# Designing an antibody against ParE, mutation by mutation

How does one binder satisfy a surface where oily and charged side chains sit side by side? Burying a hydrocarbon patch is usually favorable, but burying a charge or a polar backbone group is costly unless a partner replaces the lost water. The bacterial plasmid stabilization protein ParE poses this problem at a site made of helices, strands and a short stretch of loop.

The target sequence is: MAYSIEYTDSAIEDIAYFTKYERGLIVTAIETQLTHEPLREVRNRKPMEPNALARWEVRVGKYRIFYDVEVSDRVVLVKAVGWKEHHRLYIRGKEYIL

The starting antibody Fv is: VH: EVQLVESGGGLVQPGGSLRLSCAASGFTFSGQIMSWVRQAPGKGLEWVSVIYSEGSTKYADSVKGRFTISRHNSKNTLYLQMNSLRAEDTAVYYCARLNSLKVVWGQGTTVTVSS VL: DIVMTQSPSFLSASVGDRVTITCRASQGIRILLAWYQQKPGKAPKLLIYAADLLDSGVPSRFSGSGSGTEFTLTISSLQPEDFATYYCQQAYRSPPSTFGQGTKLEIK

Backbone model:
């Protein structure tokens, strides 16, 4: 059974920071990669060490999508969206320290 | 595939009652915000009611005190109990899931209030 | 409640025309705006979500733009099948999820 994709208010604001082209890429990647098997570890989708953003990360080029999975309800909750530049994570233009 | 299928519409006299149902499939129902929207013949779309995942509800002023939204999470079913029906309640009633980026709709069920 | 105001309410245009419909929200809704097309006797059909993303199968002559309080739907070259009523809807987390009053697009 497919997972439902939900977004926190904060994640929606993160997505709104991007250009139309970037938002299209990001939303498409979330839907194609997280609807099925969001807990399957692969090269670009890995569990994270404990932190304040999320338990899982999926990587799409420079973009980073942070999500939790509620298995019993089959919900993927996208909690933050940012990008990496020179090994630093940015969310809405500000560096975020994990 | 997400599906919402409404039922329970029909012809009813003013002052009567009717209960609409919405069967949901393809997603986890219990965590979702669910809503009813209606469209009278030749008119625009009008929000009717919402039920939040925690059970709280809101209603349009035109239906407050007459309509009751409810859900049965284990049956994946949303309900609208419509009492004291009036001619102006005649409409197609749609069930909707309020996802933060997309709203998912059913096909609608027709309610006609006429004497 | 967030009031959605469309303009114009009525638009007459010819096949091949570029058409623009606007939608204004009474308060900021970020990018949480959808556009629907509805033909007589049919359920509304989603065209655009998240202000500017086309739903699957929607022709590329449709486009959306805007954020915050001002949004537009554009049809770049009007086709005969595009004569319909168009609605905007705010899908922001602030129910009621309200609609614009609609814009009826008719052939000139």
């Amino acid at each position: 059974m497919a997972y439902s994709i939900e977004y926190t208010d904060s994640a929606i604001e993160d997505i709104a920071y991007f250009t139309k082209y970037e938002r299209g890429l990001i939303v498409t990647a979330i839907e194609t990669q997280l609807t099925h098997e969001p807990l399957r570890e692969v090269r670009n989708r890995k569990p994270m060490e404990p932190n304040a953003l999320a338990r899982w990360e999926v990587r799409v080029g420079k973009y980073r999508i942070f999500y939790d999975v509620e298995v019993s309800d089959r919900v993927v909750l996208v909690k933050a969206v940012g990008w990496k530049e020179h090994h630093r994570l940015y969310i809405r233009g500000k560096e975020y320290i994990l | 595939e997400v599906q919402l299928v409404e039922s329970g519409g029909g012809l009813v006299q003013p002052g009567g009652s009717l209960r609409l149902s919405c069967a949901a499939s393809g997603f986890t129902f219990s965590g979702q915000i669910m809503s009813w929207v209606r469209q009278a013949p030749g008119k625009g779309l009008e929000w009717v009611s919402v039920i939040y995942s925690e059970g709280s509800t809101k209603y349009a002023d035109s239906v407050k005190g007459r309509f009751t939204i409810s859900r049965h999470n284990s049956k994946n079913t949303l309900y609208l109990q419509m009492n004291s029906l009036r001619a102006e309640d005649t409409a197609v009633y749609y069930c909707a899931r309020l996802n933060s980026l997309k709203v998912v709709w059913g096909q609608g069920t027709t309610v006609t209030v006429s004497s | 409640d967030i009031v959605m105001t469309q303009s114009p309410s009525f638009l007459s245009a010819s096949v091949g025309d570029r058409v623009t419909i606007t939608c204004r929200a009474s308060q900021g809704i970020r990018i949480l705006l959808a556009w629907y097309q509805q033909k007589p006797g049919k359920a509304p059909k989603l065209l655009i979500y998240a202000a500017d993303l086309l739903d699957s199968g929607v022709p590329s002559r449709f486009s959306g733009s805007g954020s915050g309080t001002e949004f537009t739907l554009t049809i770049s070259s009007l086709q005969p099948e595009d004569f319909a009523t168009y609605y905007c809807q705010q899908a922001y987390r602030s129910p009621p999820s309200t609609f614009g009053q609609g814009t009826k697009l008719e052939i000139k």

Residues are numbered sequentially along each chain, and antibody residues are marked VH or VL. Nothing here is measured in a lab: every structure and every outcome is a computational prediction. Each candidate is made from the running best and compared with it.

## 1. VH F27L

What does trading an aromatic ring for a branched chain, VH F27L, do in CDR-H1? Predicted binding is essentially unchanged, so the starting design remains the running best. The phenylalanine only grazes target S4, and the leucine only grazes target E6. Neighboring VH T28 loses its hydrogen bond to the backbone of target D73, at no evident cost.

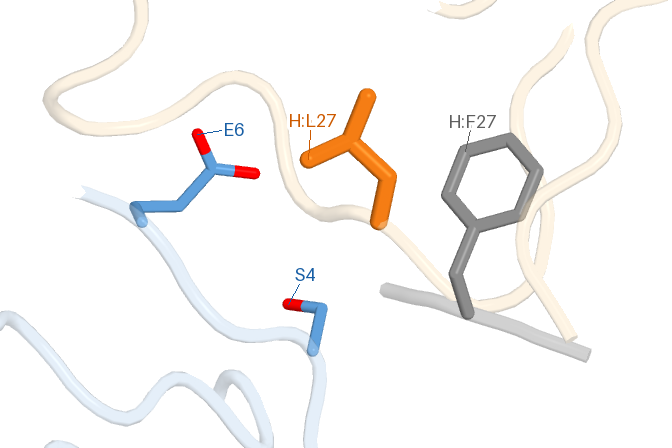
VH F27L beside target S4 and E6, with the old side chain gray, the new one orange and target residues blue. These views use one predicted model apiece and draw its polar contacts as dashes; a bond that most other predictions lack is treated as absent in the text.

## 2. VH N99S

What follows when VH N99S shortens a polar side chain in CDR-H3? The modelled interaction gets stronger, and the mutation is carried forward. Asparagine's hydrogen bond to the backbone of target I5 disappears, as does the VH T28 bond to target D73. However, VH S100 gains a hydrogen bond to target E6, and VH T28 now packs against target R74. Serine itself makes little contact, so it may help by letting its neighbors settle.

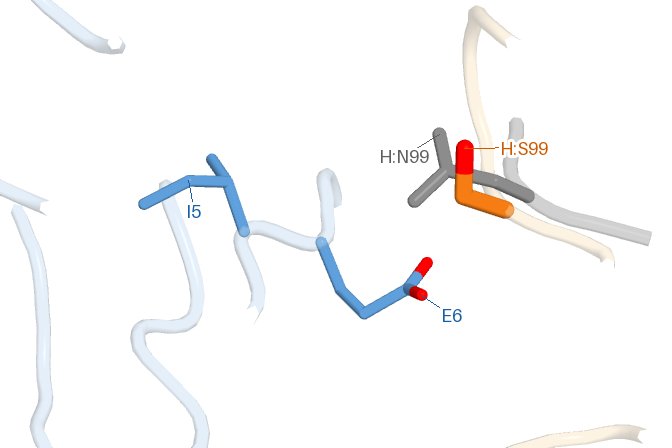
VH N99S with target I5 and E6.

## 3. VH Q32T and VH L98N

How do VH Q32T in CDR-H1 and VH L98N in CDR-H3 fare together? Predicted binding is reduced, and both are dropped. Glutamine hydrogen-bonds to target S4, which the shorter threonine merely brushes. Leucine's faint contact with target E6 also goes. The lost bond is a plausible cause, but the two effects cannot be separated.

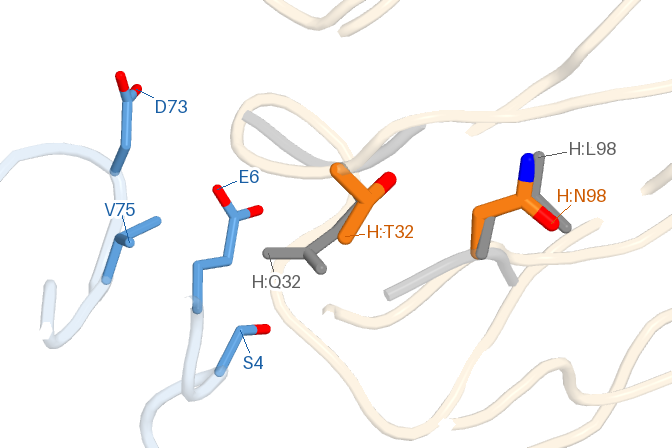
VH Q32T and VH L98N with target S4, E6, D73 and V75.

## 4. VH S100T

Does one added methyl group, VH S100T in CDR-H3, matter? It is predicted to be advantageous, and joins the running best. Like serine, threonine hydrogen-bonds to target E6 through both backbone and side chain, bonds to the backbone of target Y7, and packs on that tyrosine. It also reaches target I12. The gain probably comes from adding nonpolar contact while keeping the hydroxyl.

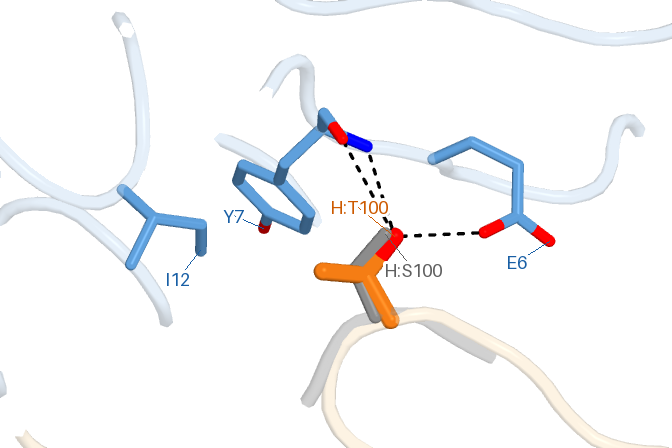
VH S100T with target E6, Y7 and I12.

## 5. VH G31S and VL Y49I

What happens when VH G31S in CDR-H1 accompanies VL Y49I in the framework? The pair is predicted to be severely damaging and is discarded. Beforehand, the glycine lies lightly against target D73, while the tyrosine packs on target V27 and hydrogen-bonds to target E31. Afterward, the model cannot place the antibody reliably. Crowding by serine or loss of the tyrosine's contacts could be responsible.

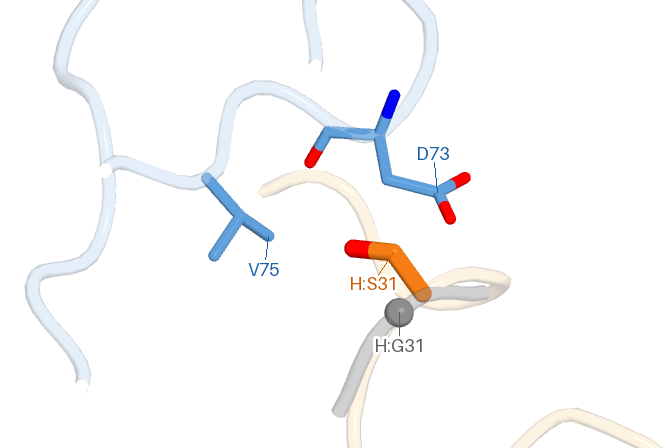
VH G31S, laid onto the earlier design's pose, with target D73 and V75.

## 6. VL R30N and VL Y49H

What about VL R30N in CDR-L1 combined with VL Y49H? The pair is predicted to be tolerated, with no clear gain, so the running best stands. Arginine's packing and salt bridge with target E13 give way to asparagine packing on target I12. Histidine only skims target V27 and E31. Elsewhere, VL L53 gains contact with target R23, while VH L101 loses target V27. Gains and losses may be cancelling out.

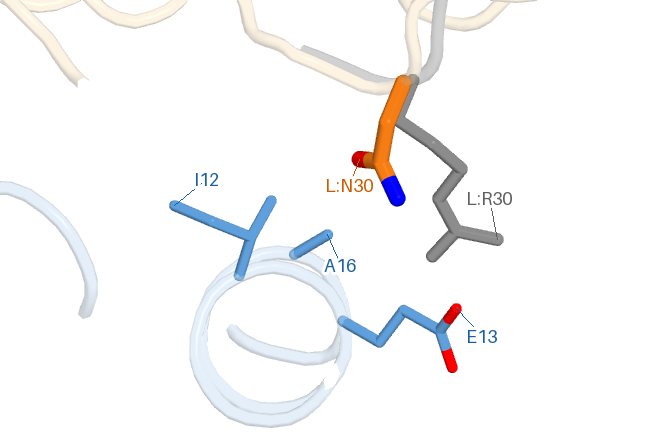
VL R30N with target I12, E13 and A16.

## 7. VL R30L

Where does swapping a charge for a hydrocarbon, VL R30L, lead? Predicted binding is improved, and this candidate becomes the running best. The salt bridge to target E13 is gone, but leucine still packs on that residue and adds target I12. An exposed salt bridge competes with water and often yields little, so covering the isoleucine may be worth more.

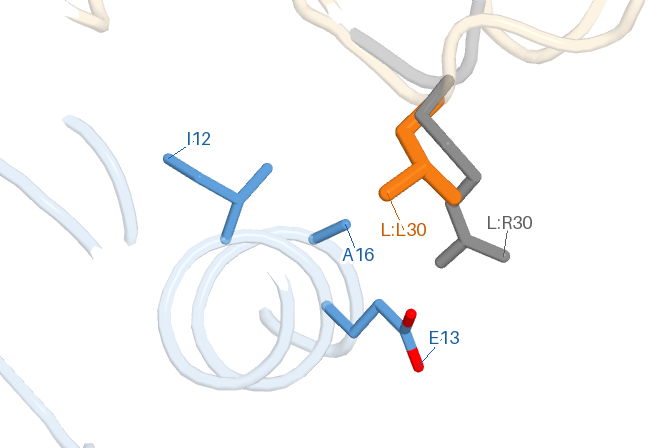
VL R30L with target I12, E13 and A16.

## 8. VL L32F

How does CDR-L1 respond to the larger ring of VL L32F? The modelled interaction gets much weaker, and leucine stays. It packs on target I12, whereas the phenylalanine candidate has no dependable pose to inspect. A rigid ring may not fit the space, though that is only an inference.

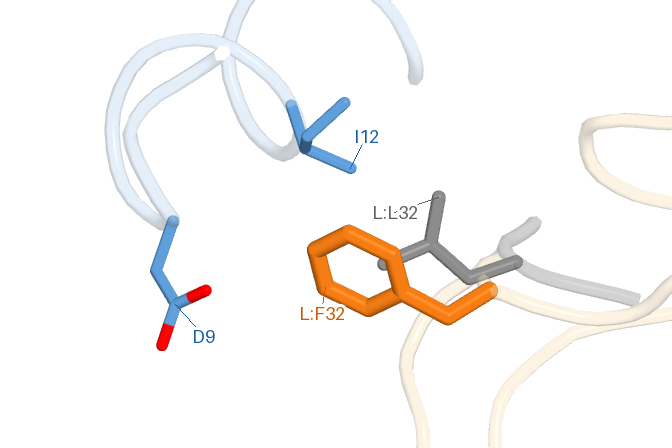
VL L32F with target D9 and I12.

## 9. VL L30G

What if VL L30G removes a side chain altogether? Predicted binding is reduced, so the running best keeps leucine. Its packing on target I12 and E13 vanishes, and glycine makes no lasting contact. This suggests that leucine contributes through its own packing, beyond simply displacing arginine.

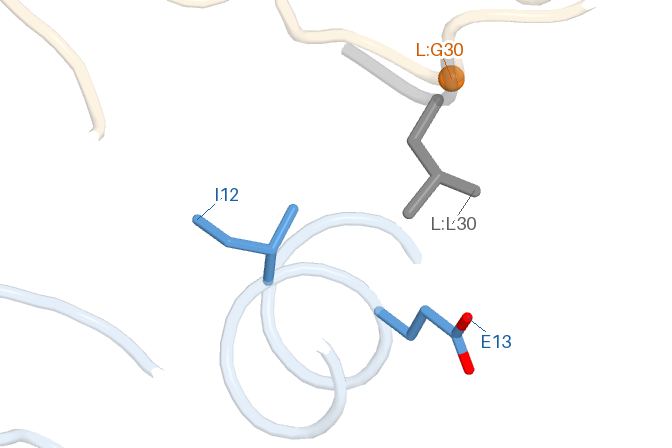
VL L30G with target I12 and E13.

## 10. VL L30Y

And what of a ring with a hydroxyl at the same position, VL L30Y? The modelled interaction gets weaker, and the mutation is set aside. Tyrosine packs on target I12 and E13 as leucine does, and adds a hydrogen bond to the glutamate. These contacts do not explain the decline; perhaps the flat ring fits less comfortably.

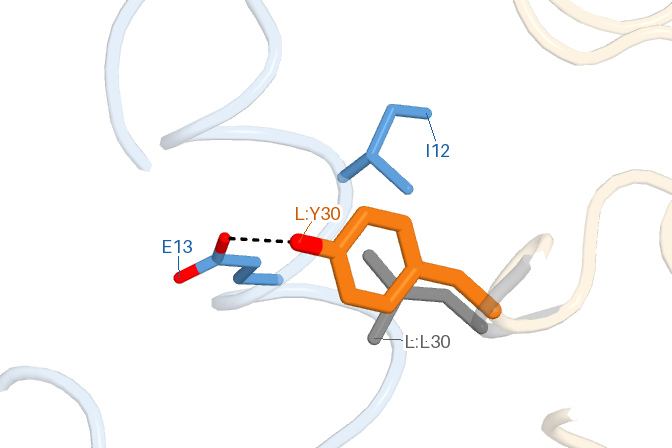
VL L30Y with target I12 and E13.

## 11. VH R97N

What does VH R97N do at the base of CDR-H3? It is predicted to be highly damaging, and arginine is retained. The arginine hardly reaches target S4, and asparagine has no consistent contact. Yet VH T100 loses its hydrogen bonds to target E6 and Y7. Arginine probably supports the loop shape that presents the threonine.

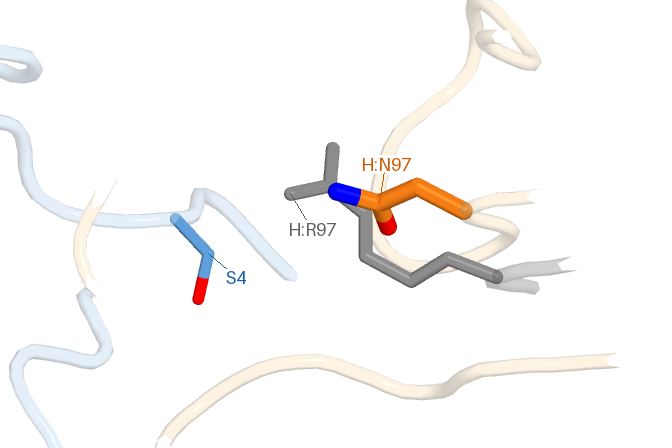
VH R97N with target S4.

## 12. VL R93V

How does a charge-for-hydrocarbon exchange play out in CDR-L3, with VL R93V? Predicted binding is reduced, leaving the running best as it is. Arginine forms a salt bridge with target D9, while the short valine finds no steady partner. Unlike leucine at VL 30, it offers no packing to repay the lost charge pair.

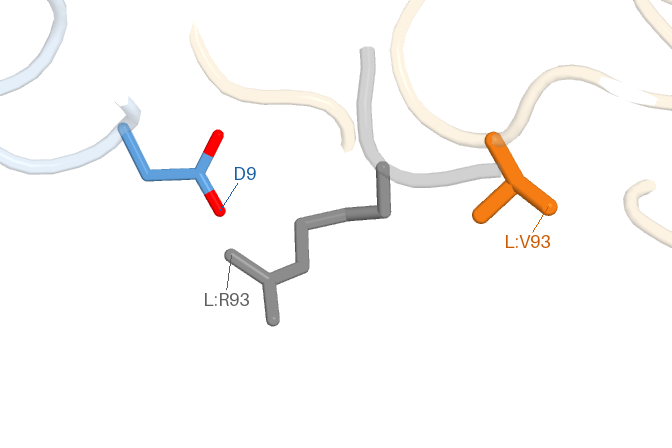
VL R93V with target D9.

## 13. VH G31I

What comes of placing a branched side chain in CDR-H1 through VH G31I? The modelled interaction gets far weaker, so glycine remains. Where glycine just brushes target D73 and V75, isoleucine packs on the valine. Across the interface, VL I31 gains packing on target R23 and VL Y49 a hydrogen bond to target E31, but VL L30 loses target I12 and E13. The added bulk seems to shift the whole antibody.

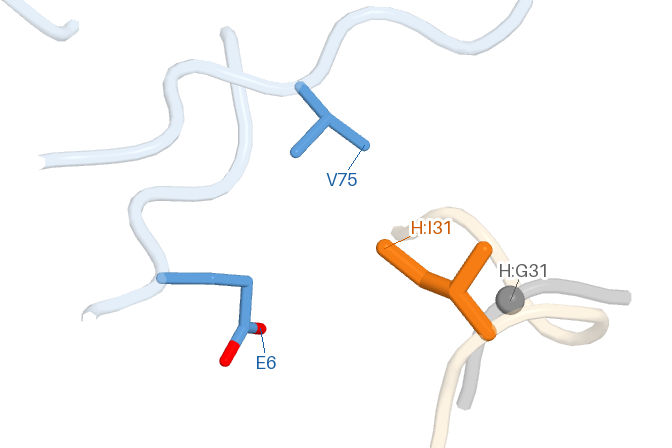
VH G31I, with the old binder laid onto the new pose, beside target E6 and V75.

## 14. VH L101I

Can the interface distinguish two isomers, as in VH L101I in CDR-H3? The swap is predicted to be damaging and is not kept. Both residues pack on target Y7 and V27, so the contacts give no explanation. Isoleucine branches closer to the backbone, which may alter the fit or the loop's shape.

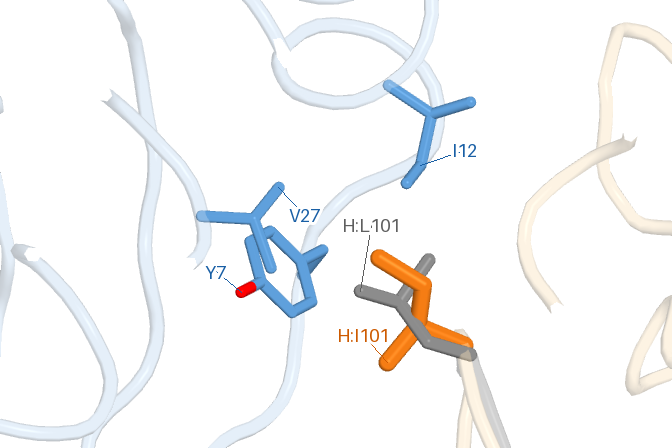
VH L101I with target Y7, I12 and V27.

## 15. VL L53F

What is the effect of enlarging a CDR-L2 side chain with VL L53F? Predicted binding is sharply reduced, and the candidate is dropped. Leucine packs on target V27, while phenylalanine spreads over target R23, G24 and V27. Touching more residues need not mean fitting better: the ring may hold the antibody away from its preferred seat on the helix.

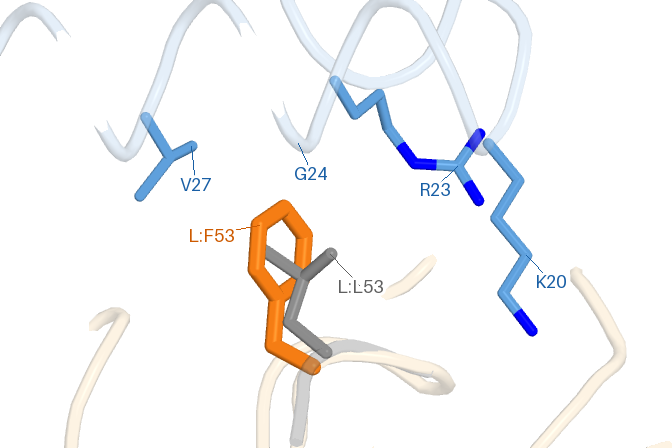
VL L53F with target K20, R23, G24 and V27.

## 16. VH T28P and VH S99T

What results from pairing VH T28P in CDR-H1 with VH S99T in CDR-H3? The modelled interaction gets stronger, and both enter the running best. At VH 28, threonine packs on target D73 and R74, whereas proline packs on target Y3, S4 and R74. At VH 99, either residue only grazes target E6. Proline may stiffen its loop as well as add packing, but neither mutation is isolated, so the credit belongs to the pair.

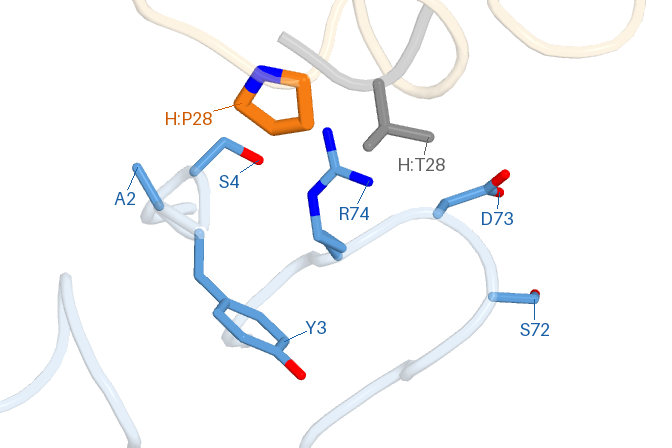
VH T28P with target A2, Y3, S4, S72, D73 and R74.

## What ParE asks of a binder

The best design overall carries VH T28P, N99T and S100T, plus VL R30L. Its predicted binding is greatly improved over the start, and its interface is modelled with confidence.

Its sequence is: VH: EVQLVESGGGLVQPGGSLRLSCAASGFPFSGQIMSWVRQAPGKGLEWVSVIYSEGSTKYADSVKGRFTISRHNSKNTLYLQMNSLRAEDTAVYYCARLTTLKVVWGQGTTVTVSS VL: DIVMTQSPSFLSASVGDRVTITCRASQGILILLAWYQQKPGKAPKLLIYAADLLDSGVPSRFSGSGSGTEFTLTISSLQPEDFATYYCQQAYRSPPSTFGQGTKLEIK

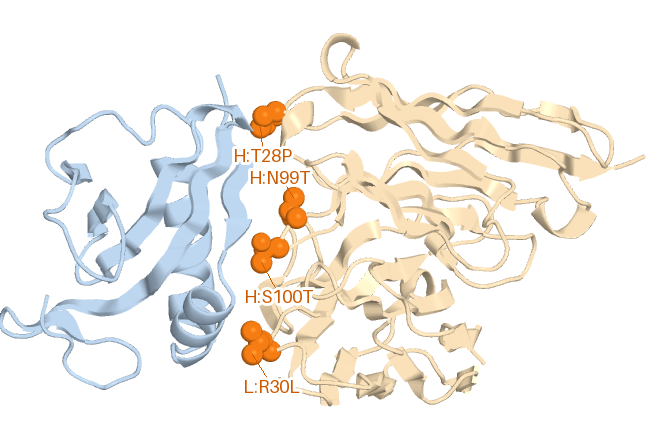
The whole final complex, with the target pale blue, the binder pale orange and side chains that differ from the start as orange spheres.

Along the target's strand, the predictions favor a small hydroxyl-bearing side chain: VH T100 bonds to target E6 and Y7 while reaching target I12, apparently supported by VH R97. Nearby, VH Q32 bonds to target S4, VH P28 packs on target Y3, S4 and R74, and VH 99 does well with serine or threonine.

On the helices, they favor medium-sized aliphatic side chains. VL L30, I31 and L32 gather around target I12, while VH L101 and VL L53 cover target V27. Charge is favored at VL R93, opposite target D9. VL D52 also pairs with target R23, though no candidate tests it.

The predictions argue against aromatic rings at VL 30, 32 and 53, bulk at VH 31, isoleucine at VH 101, and short replacements for the arginines at VH 97 and VL 93. They favor added contact where it leaves the rest of the interface well seated.